The starting design was a nanobody modelled against a carrier domain-containing protein from Streptomycetaceae.

Target: MTLHPMVPEWLGPAEWDEAEDATGVTAPTPAELAAADPAARAALVEEYLRHEVAGILRTDPERVDPASPLTVVGIGSRTGVELQRRVHGAIGVELDLRTVLGAASITGLAAHTAESVAGVITASAARG

Starting nanobody: QVQLQESGGGLVQAGGSLRLSCAASGRSFLRLTIGWFRKAPGKEREFVAAIIVLSGTTYYADSVKGRFAFSRDNAKNTVYLQMNSLKPEDTAVYYCVAGPLKDFDYPDESEYDYWGQGTQVTVSS

Modelled complex:
């Protein structure tokens, strides 16, 4: 029983926002993912993935082109496994490494990830 | 830390249409409530419309329901207010406003932390 997918002690949505890191972007919460329409869900996941990729590559999110293939951006096998781990820990989606490394874009990977989220939202609510 | 840039105001004959745009920068666009207020000479500022960007849920003042409609372009961090069947009474400076994703009274202007510079809409008879 660790801080993810939930914080060590439960915090309200306002306190979760206050725990936001210096970049101002946090993982989408189950409440946000559930409230979002499909287009907004994909966009929210894209924003999150872009920041995670930037963090892994130690660069600014603004320098991560969401339209480029992840391998062109700089994600390889080791960093792809790290991205997979971060996504699973943050939003509960298990991405296949071939999907990550084969993605034509972060935008496309985000759409794929967002499609997987419906099952995770239901499972997360049941545990919760 | 949100900056709002309005555009699309102008002069139009009664019965005509205009589309206002509001581009947001500085914070996550998807986590904003964005709205419009308007100020006409001799009147108090009044609520026009709001959208919860994340869900696409919209709210409209009774005076504009059926004539005004929101749309969004999440890729451009922009919302649009399509204003149709314009009346001289719609003449005002229109302000784009933004507030957080939280439970609040969307017609109450004090709930919105960020305000644009305003764009003039003039509807001639």
């Amino acid at each position: 029983m660790t801080l993810h997918p939930m914080v060590p002690e439960w915090l309200g949505p306002a306190e979760w926002d206050e725990a936001e890191d210096a970049t101002g972007v946090t993982a989408p919460t189950p409440a946000e993912l559930a409230a979002a329409d499909p287009a907004a869900r994909a966009a929210l996941v894209e924003e999150y993935l872009r920041h995670e990729v930037a963090g892994i590559l130690r660069t600014d999110p603004e320098r991560v082109d969401p339209a480029s293939p992840l391998t062109v951006v700089g994600i390889g096998s080791r960093t792809g496994v790290e991205l997979q781990r971060r996504v699973h820990g943050a939003i509960g989606v298990e991405l296949d490494l071939r999907t990550v490394l084969g993605a034509a874009s972060i935008t496309g990977l985000a759409a794929h990830t967002a499609e997987s989220v419906a099952g995770v939202i239901t499972a997360s609510a049941a545990r919760g | 830390q949100v900056q709002l840039q309005e555009s699309g105001g102008g002069l139009v004959q009664a019965g005509g249409s205009l589309r206002l745009s509001c581009a947001a920068s500085g914070r996550s666009f998807l986590r904003l409530t964005i709205g419009w207020f308007r100020k006409a000479p001799g009147k108090e500022r009044e609520f026009v419309a709001a959208i919860i960007v994340l869900s696409g849920t919209t709210y409209y003042a009774d005076s504009v329901k059926g004539r005004f409609a929101f749309s969004r372009d999440n890729a451009k961090n922009t919302v649009y207010l399509q204003m149709n069947s314009l009346k001289p009474e719609d003449t005002a400076v229109y302000y784009c406003v933004a507030g957080p994703l939280k439970d609040f009274d969307y017609p109450d202007e004090s709930e919105y932390d960020y305000w644009g510079q305003g764009t003039q809409v003039t509807v001639s008879s």

Numbering runs sequentially along each chain, with no antibody scheme. In the nanobody's CDR1, S28 hydrogen-bonded to target E47, L30 rested against target A40, A43 and L44, and R31 formed a salt bridge with target E32 and a hydrogen bond to the T26 backbone. CDR2's L54 lay against target E32 and A36 and made a backbone-to-backbone hydrogen bond with D37, which also formed a salt bridge with framework R72.

Every structure and outcome here was computed, and none was measured in a lab.

## Variant 1: G56N

G56, in CDR2, had no consistent target contact. Swapping it for asparagine raised predicted affinity, making this the best design so far. The pose shifted, and N56 grazed target D37. So light a touch hardly explains the gain; replacing a flexible glycine may have steadied the loop.

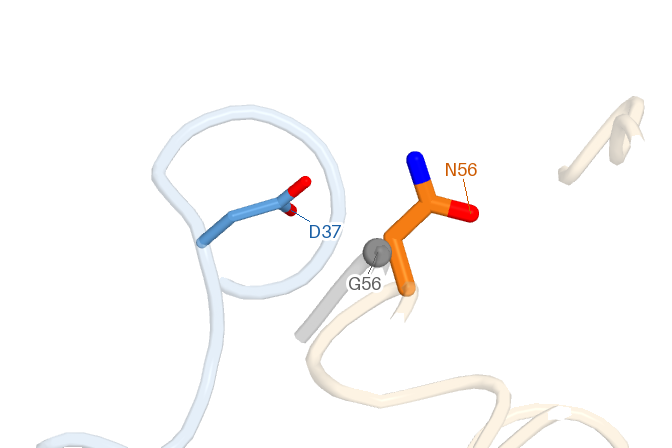
G56N beside target D37, with the old side chain gray, the new one orange and target residues blue. Throughout, dashed lines are the polar contacts of just the one model drawn; a bond that most other predictions lack is treated as absent in the text.

## Variant 2: L101F

CDR3's L101 made no lasting contact with the target. With phenylalanine there, predicted affinity was about the same, and the swap was not kept. In a shifted pose, F101 lay against target A31, E32 and A35, and binder R31 reached L44. Those extra contacts brought no clear benefit.

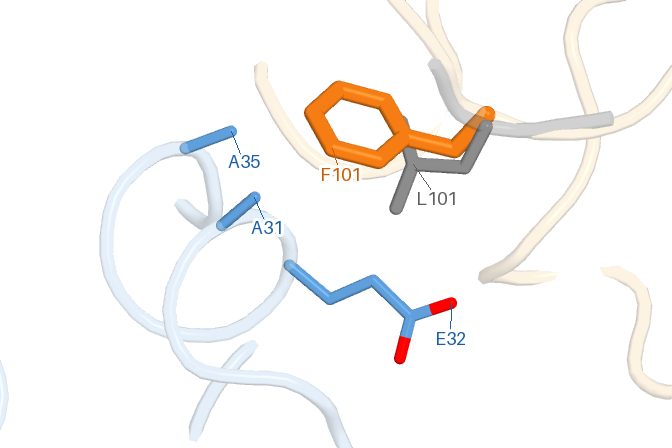
L101F with target A31, E32 and A35.

## Variant 3: R31Q

Binder R31 now hydrogen-bonded to the backbone of target loop residues T26 and A27, while lying against E32 and pairing with its charge. Glutamine lowered predicted affinity sharply. No reliable pose emerged, probably because a shorter, neutral side chain could not both span the loop and form the salt bridge.

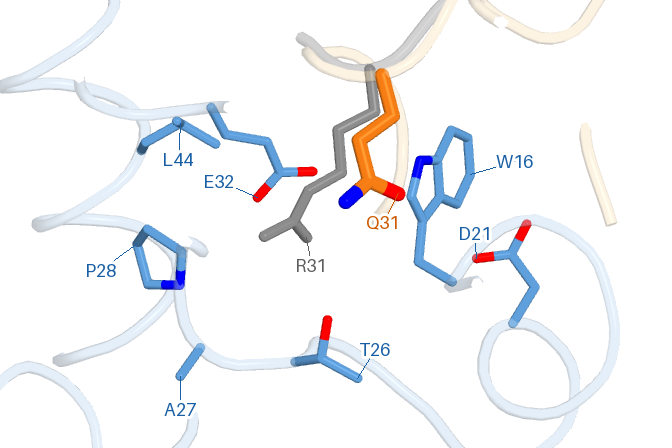
R31Q with nearby target residues, including T26, A27 and E32.

## Variant 4: R31L

Leucine replaced the same arginine, the link to target T26, A27 and E32. This variant was expected to be a far weaker binder and could not be placed with confidence. Leucine offers neither charge nor side-chain hydrogen bonds, so greasy bulk was apparently no substitute.

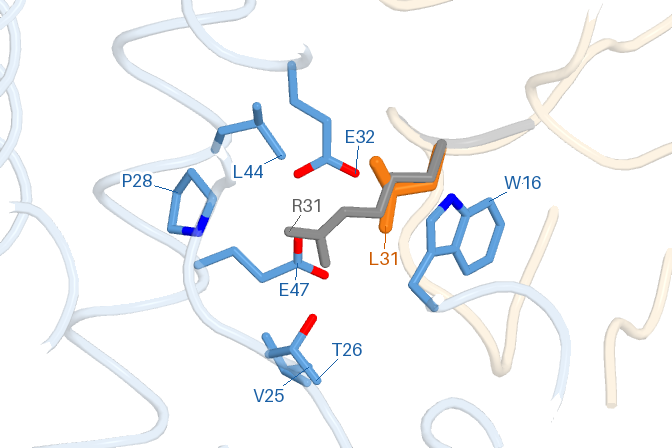
R31L with target residues including T26, E32 and L44.

## Variant 5: R27P/R31K/L54S

CDR1's R27 skimmed target D21 through G24, R31 held T26, A27 and E32, and L54 touched E32, A36 and L44 while bonding to the D37 backbone. Predicted affinity decreased greatly, leaving no dependable pose. Lysine keeps the charge but lacks arginine's broad hydrogen-bonding head, and serine gives up nonpolar surface, though no single swap can be blamed.

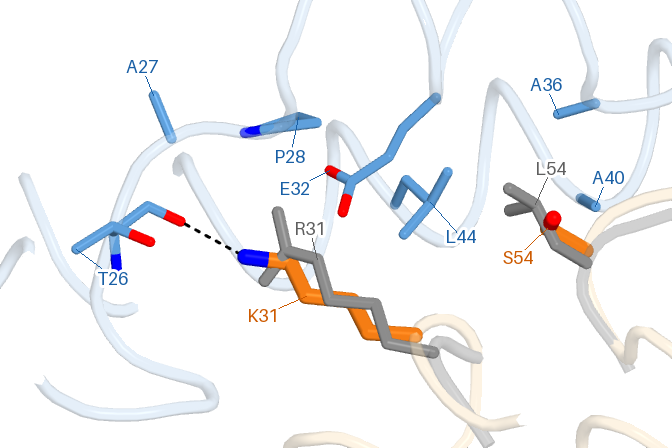
R31K and L54S with target residues including T26, E32, A36 and L44.

## Variant 6: R27K/L54V/K102R

R27 lightly touched the target's D21 to G24 stretch, L54 sat against E32, A36 and L44, and CDR3's K102 had no regular partner. Despite the conservative swaps, predicted affinity was much lower and the placement uncertain. Valine's shorter reach is a plausible cause, but was not tested alone.

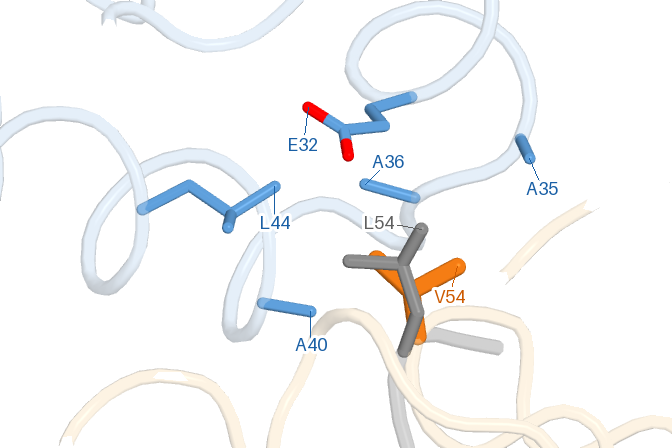
L54V with target E32, A35, A36, A40 and L44.

## Variant 7: S28D/R31F/S55A

S28 by now only brushed target E47, CDR2's S55 brushed A35 and D37, and R31 gripped T26, A27 and E32. A large drop in predicted affinity followed, with no trustworthy pose. Losing arginine could have sufficed, and an aspartate near E47 may have added charge repulsion.

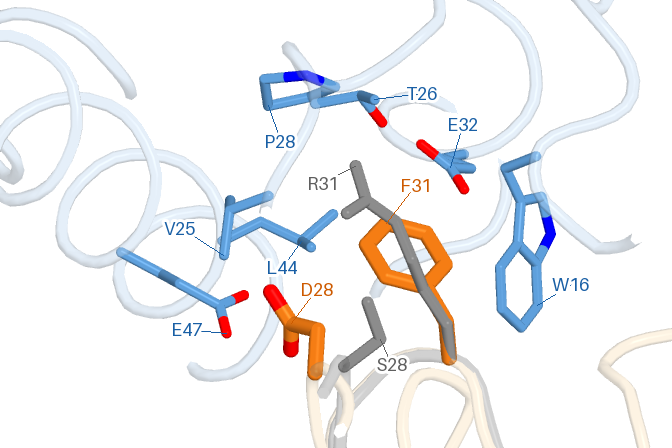
R31F and S28D with target residues including T26, E32 and E47.

## Variant 8: L54F

L54 nestled among target E32, A36 and L44, with its backbone bonded to D37. Phenylalanine was expected to make a much weaker binder. The complex had no convincing arrangement, suggesting that being hydrophobic was not enough and the rigid ring fitted poorly.

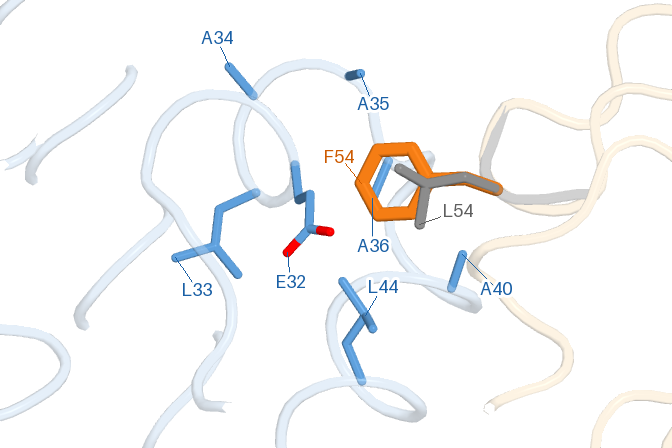
L54F with target residues including E32, A36 and L44.

## Variant 9: S28Y

S28 had only its marginal contact with target E47. Predicted affinity decreased with tyrosine. Y28 leaned on target W16 and hydrogen-bonded to D17, but the pose moved and binder R31 lost its bond to the T26 backbone. The new contacts may have come at the expense of a more useful one.

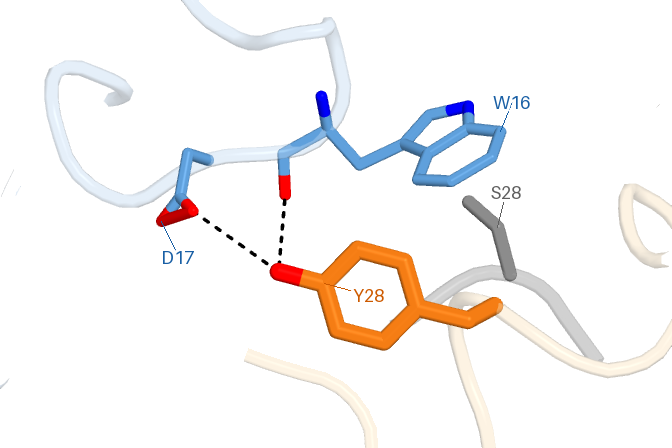
S28Y with target W16 and D17.

## Variant 10: S28I

The same serine, at the fringe of target E47, became isoleucine. Predicted affinity was lower. The pose shifted, with I28 against target W16 and binder R27 against H51. As with tyrosine, a larger side chain seemed to draw CDR1 into a less favorable position.

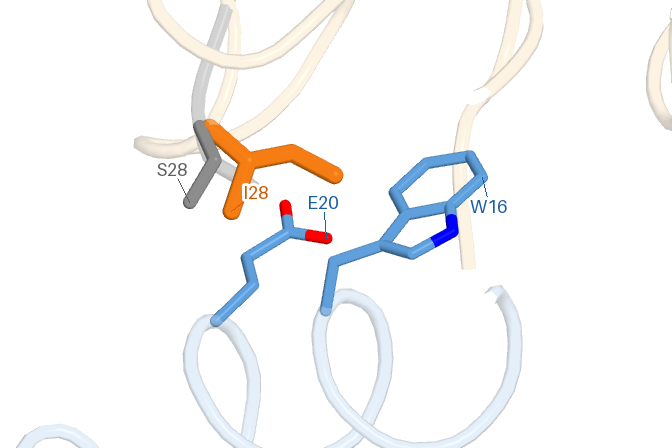
S28I with target W16 and E20.

## Variant 11: L101I

L101, still without a steady partner, became its isomer isoleucine. Predicted affinity was essentially unchanged, so the G56N design remained the best so far. I101 grazed target A14, binder R27 formed a salt bridge with D17, and binder K102 met P13. These contacts outside the main patch apparently added little.

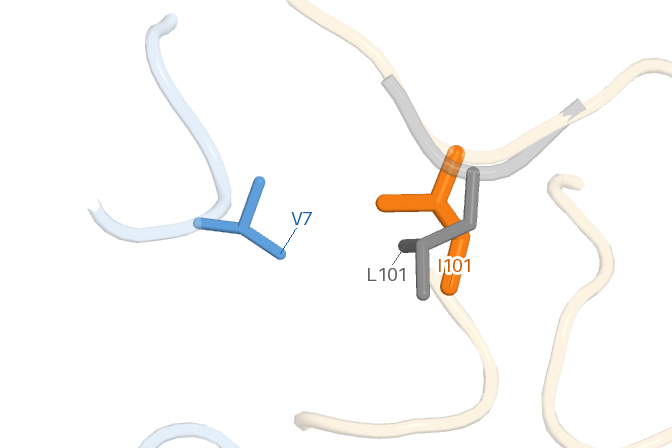
L101I with target V7.

## Variant 12: L54T

Threonine replaced the leucine that covered target E32, A36 and L44. Predicted affinity fell steeply, and no pose could be trusted. Being shorter, more polar and branched near the backbone, threonine probably could not fill leucine's space.

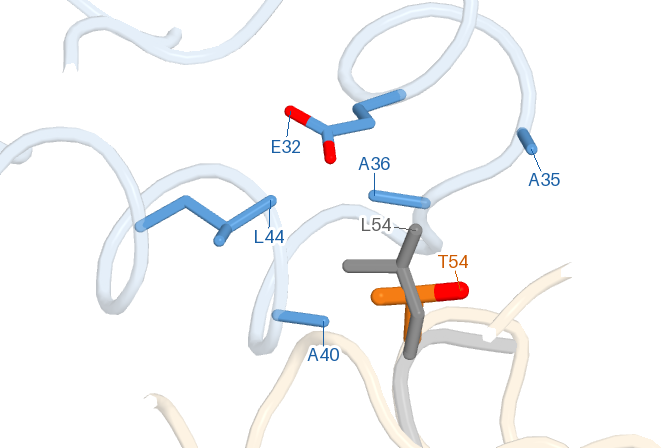
L54T with target E32, A35, A36, A40 and L44.

## Variant 13: R31Y/S55G/L101I

R31 engaged target T26, A27 and E32, S55 just reached A35 and D37, and L101 had no fixed contact. The variant was expected to be a far weaker binder, and its position was unresolved. Since L101I alone was neutral and other R31 swaps were costly, tyrosine is the leading suspect, although S55G may have contributed.

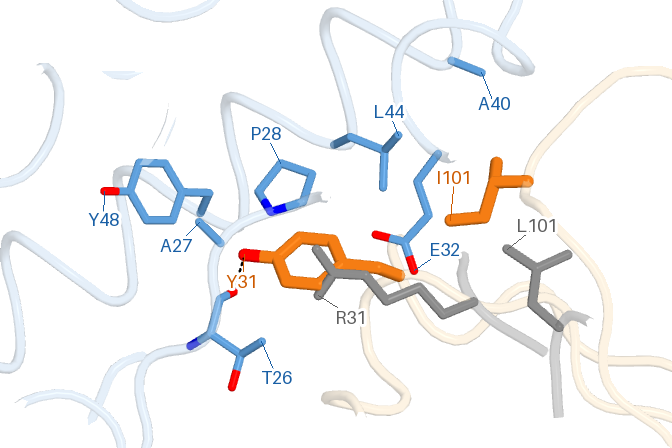
R31Y and L101I with target residues including T26, A27 and E32.

## Variant 14: L54P

Proline replaced L54, which touched target E32, A36 and L44 and bonded to the D37 backbone. Predicted affinity decreased, though less than with the other swaps here. In a shifted pose, P54 kept the backbone bond and rested on A35 and A36, but lost E32 and L44. Its ring may have preserved the loop's shape without matching leucine's reach.

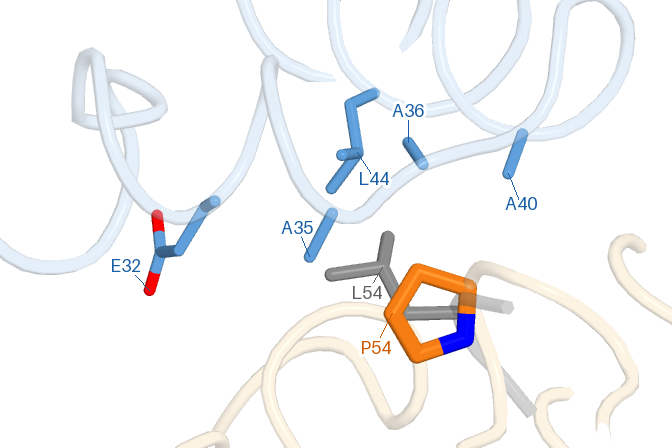
L54P with target E32, A35, A36, A40 and L44.

## Variant 15: S55N/G99K/L101F

S55 made glancing contact with target A35 and D37, while CDR3's G99 and L101 had no steady partners. Predicted affinity was much higher, and all three swaps were carried into the new best design so far.

N55 lay against target A35 and hydrogen-bonded to its backbone, F101 covered A31, E32 and A35, and K99 found no stable contact. As the pose shifted, binder R31 gained L44 and R72 lost its salt bridge with D37. L101F alone had been neutral, so N55's longer reach may have mattered, perhaps together with F101, but the credit cannot be divided.

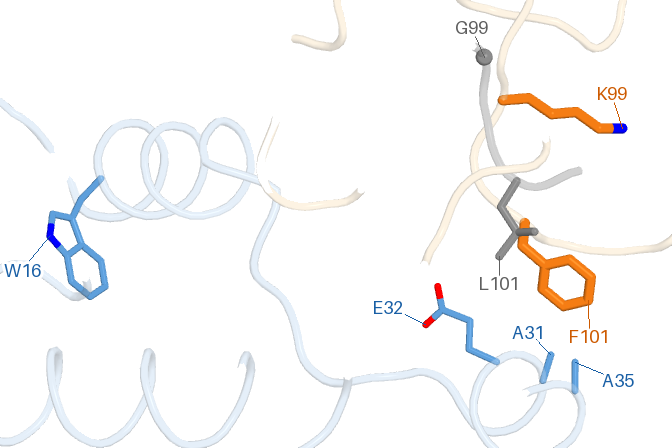
L101F and G99K with target W16, A31, E32 and A35.

## Variant 16: N55S/N56G/F101L

N55 bonded to target A35, N56 now had no consistent contact, and F101 covered A31, E32 and A35. Reverting all three, which left only G99K, decreased predicted affinity greatly. The pose shifted: S55 merely skimmed A35 and D37, G56 had no steady partner, L101 met target L11, and R72 regained D37. Neither K99 nor that salt bridge appeared able to sustain the gain.

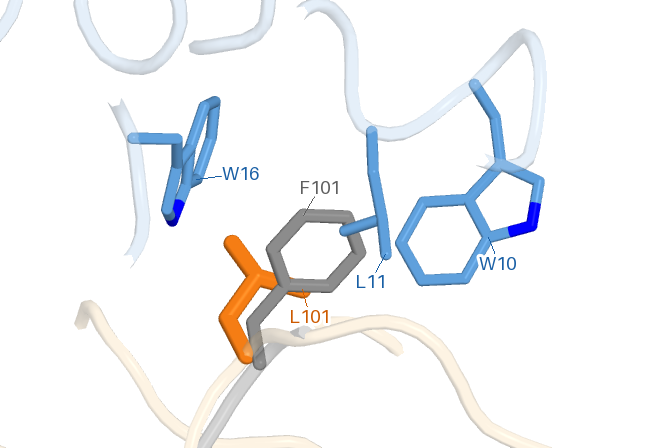
F101L with target W10, L11 and W16.

## What this target wants

The overall best was variant 15, carrying S55N/G56N/G99K/L101F. Its predicted affinity was far higher than the starting design's, although the modelled interface was only moderately confident.

Final nanobody: QVQLQESGGGLVQAGGSLRLSCAASGRSFLRLTIGWFRKAPGKEREFVAAIIVLNNTTYYADSVKGRFAFSRDNAKNTVYLQMNSLKPEDTAVYYCVAKPFKDFDYPDESEYDYWGQGTQVTVSS

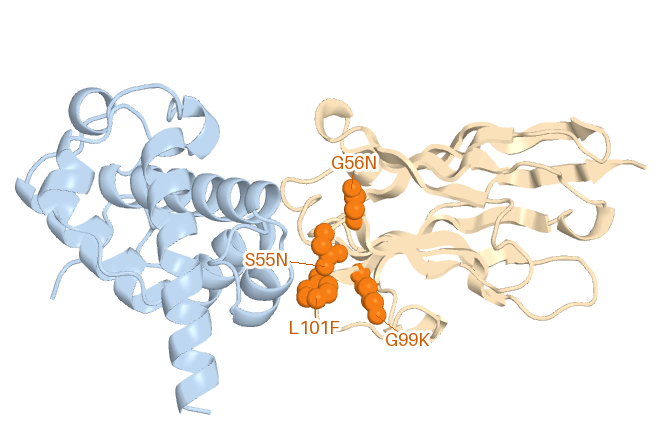
The final complex, with the target pale blue, the binder pale orange and changed side chains as orange spheres.

The predictions favored arginine at binder position 31, pairing with target E32 and hydrogen-bonding to the T26/A27 loop, and leucine at 54, fitting against E32, A36 and L44 with its backbone bonded to D37. Binder L30 supplied nonpolar contact with target helix residues A40, A43 and L44, but was never varied.

Around that core, they favored asparagine at 56, and an asparagine at 55 bonding to the target's A35 backbone alongside a phenylalanine at 101 covering the A31 to A35 helix surface. The latter pair helped only as part of a set that included K99.

They argued against replacing R31 or L54, even with another hydrophobic residue at 54, and against bulky side chains at 28. Extra contacts toward target P13 through D17 never came with higher predicted affinity.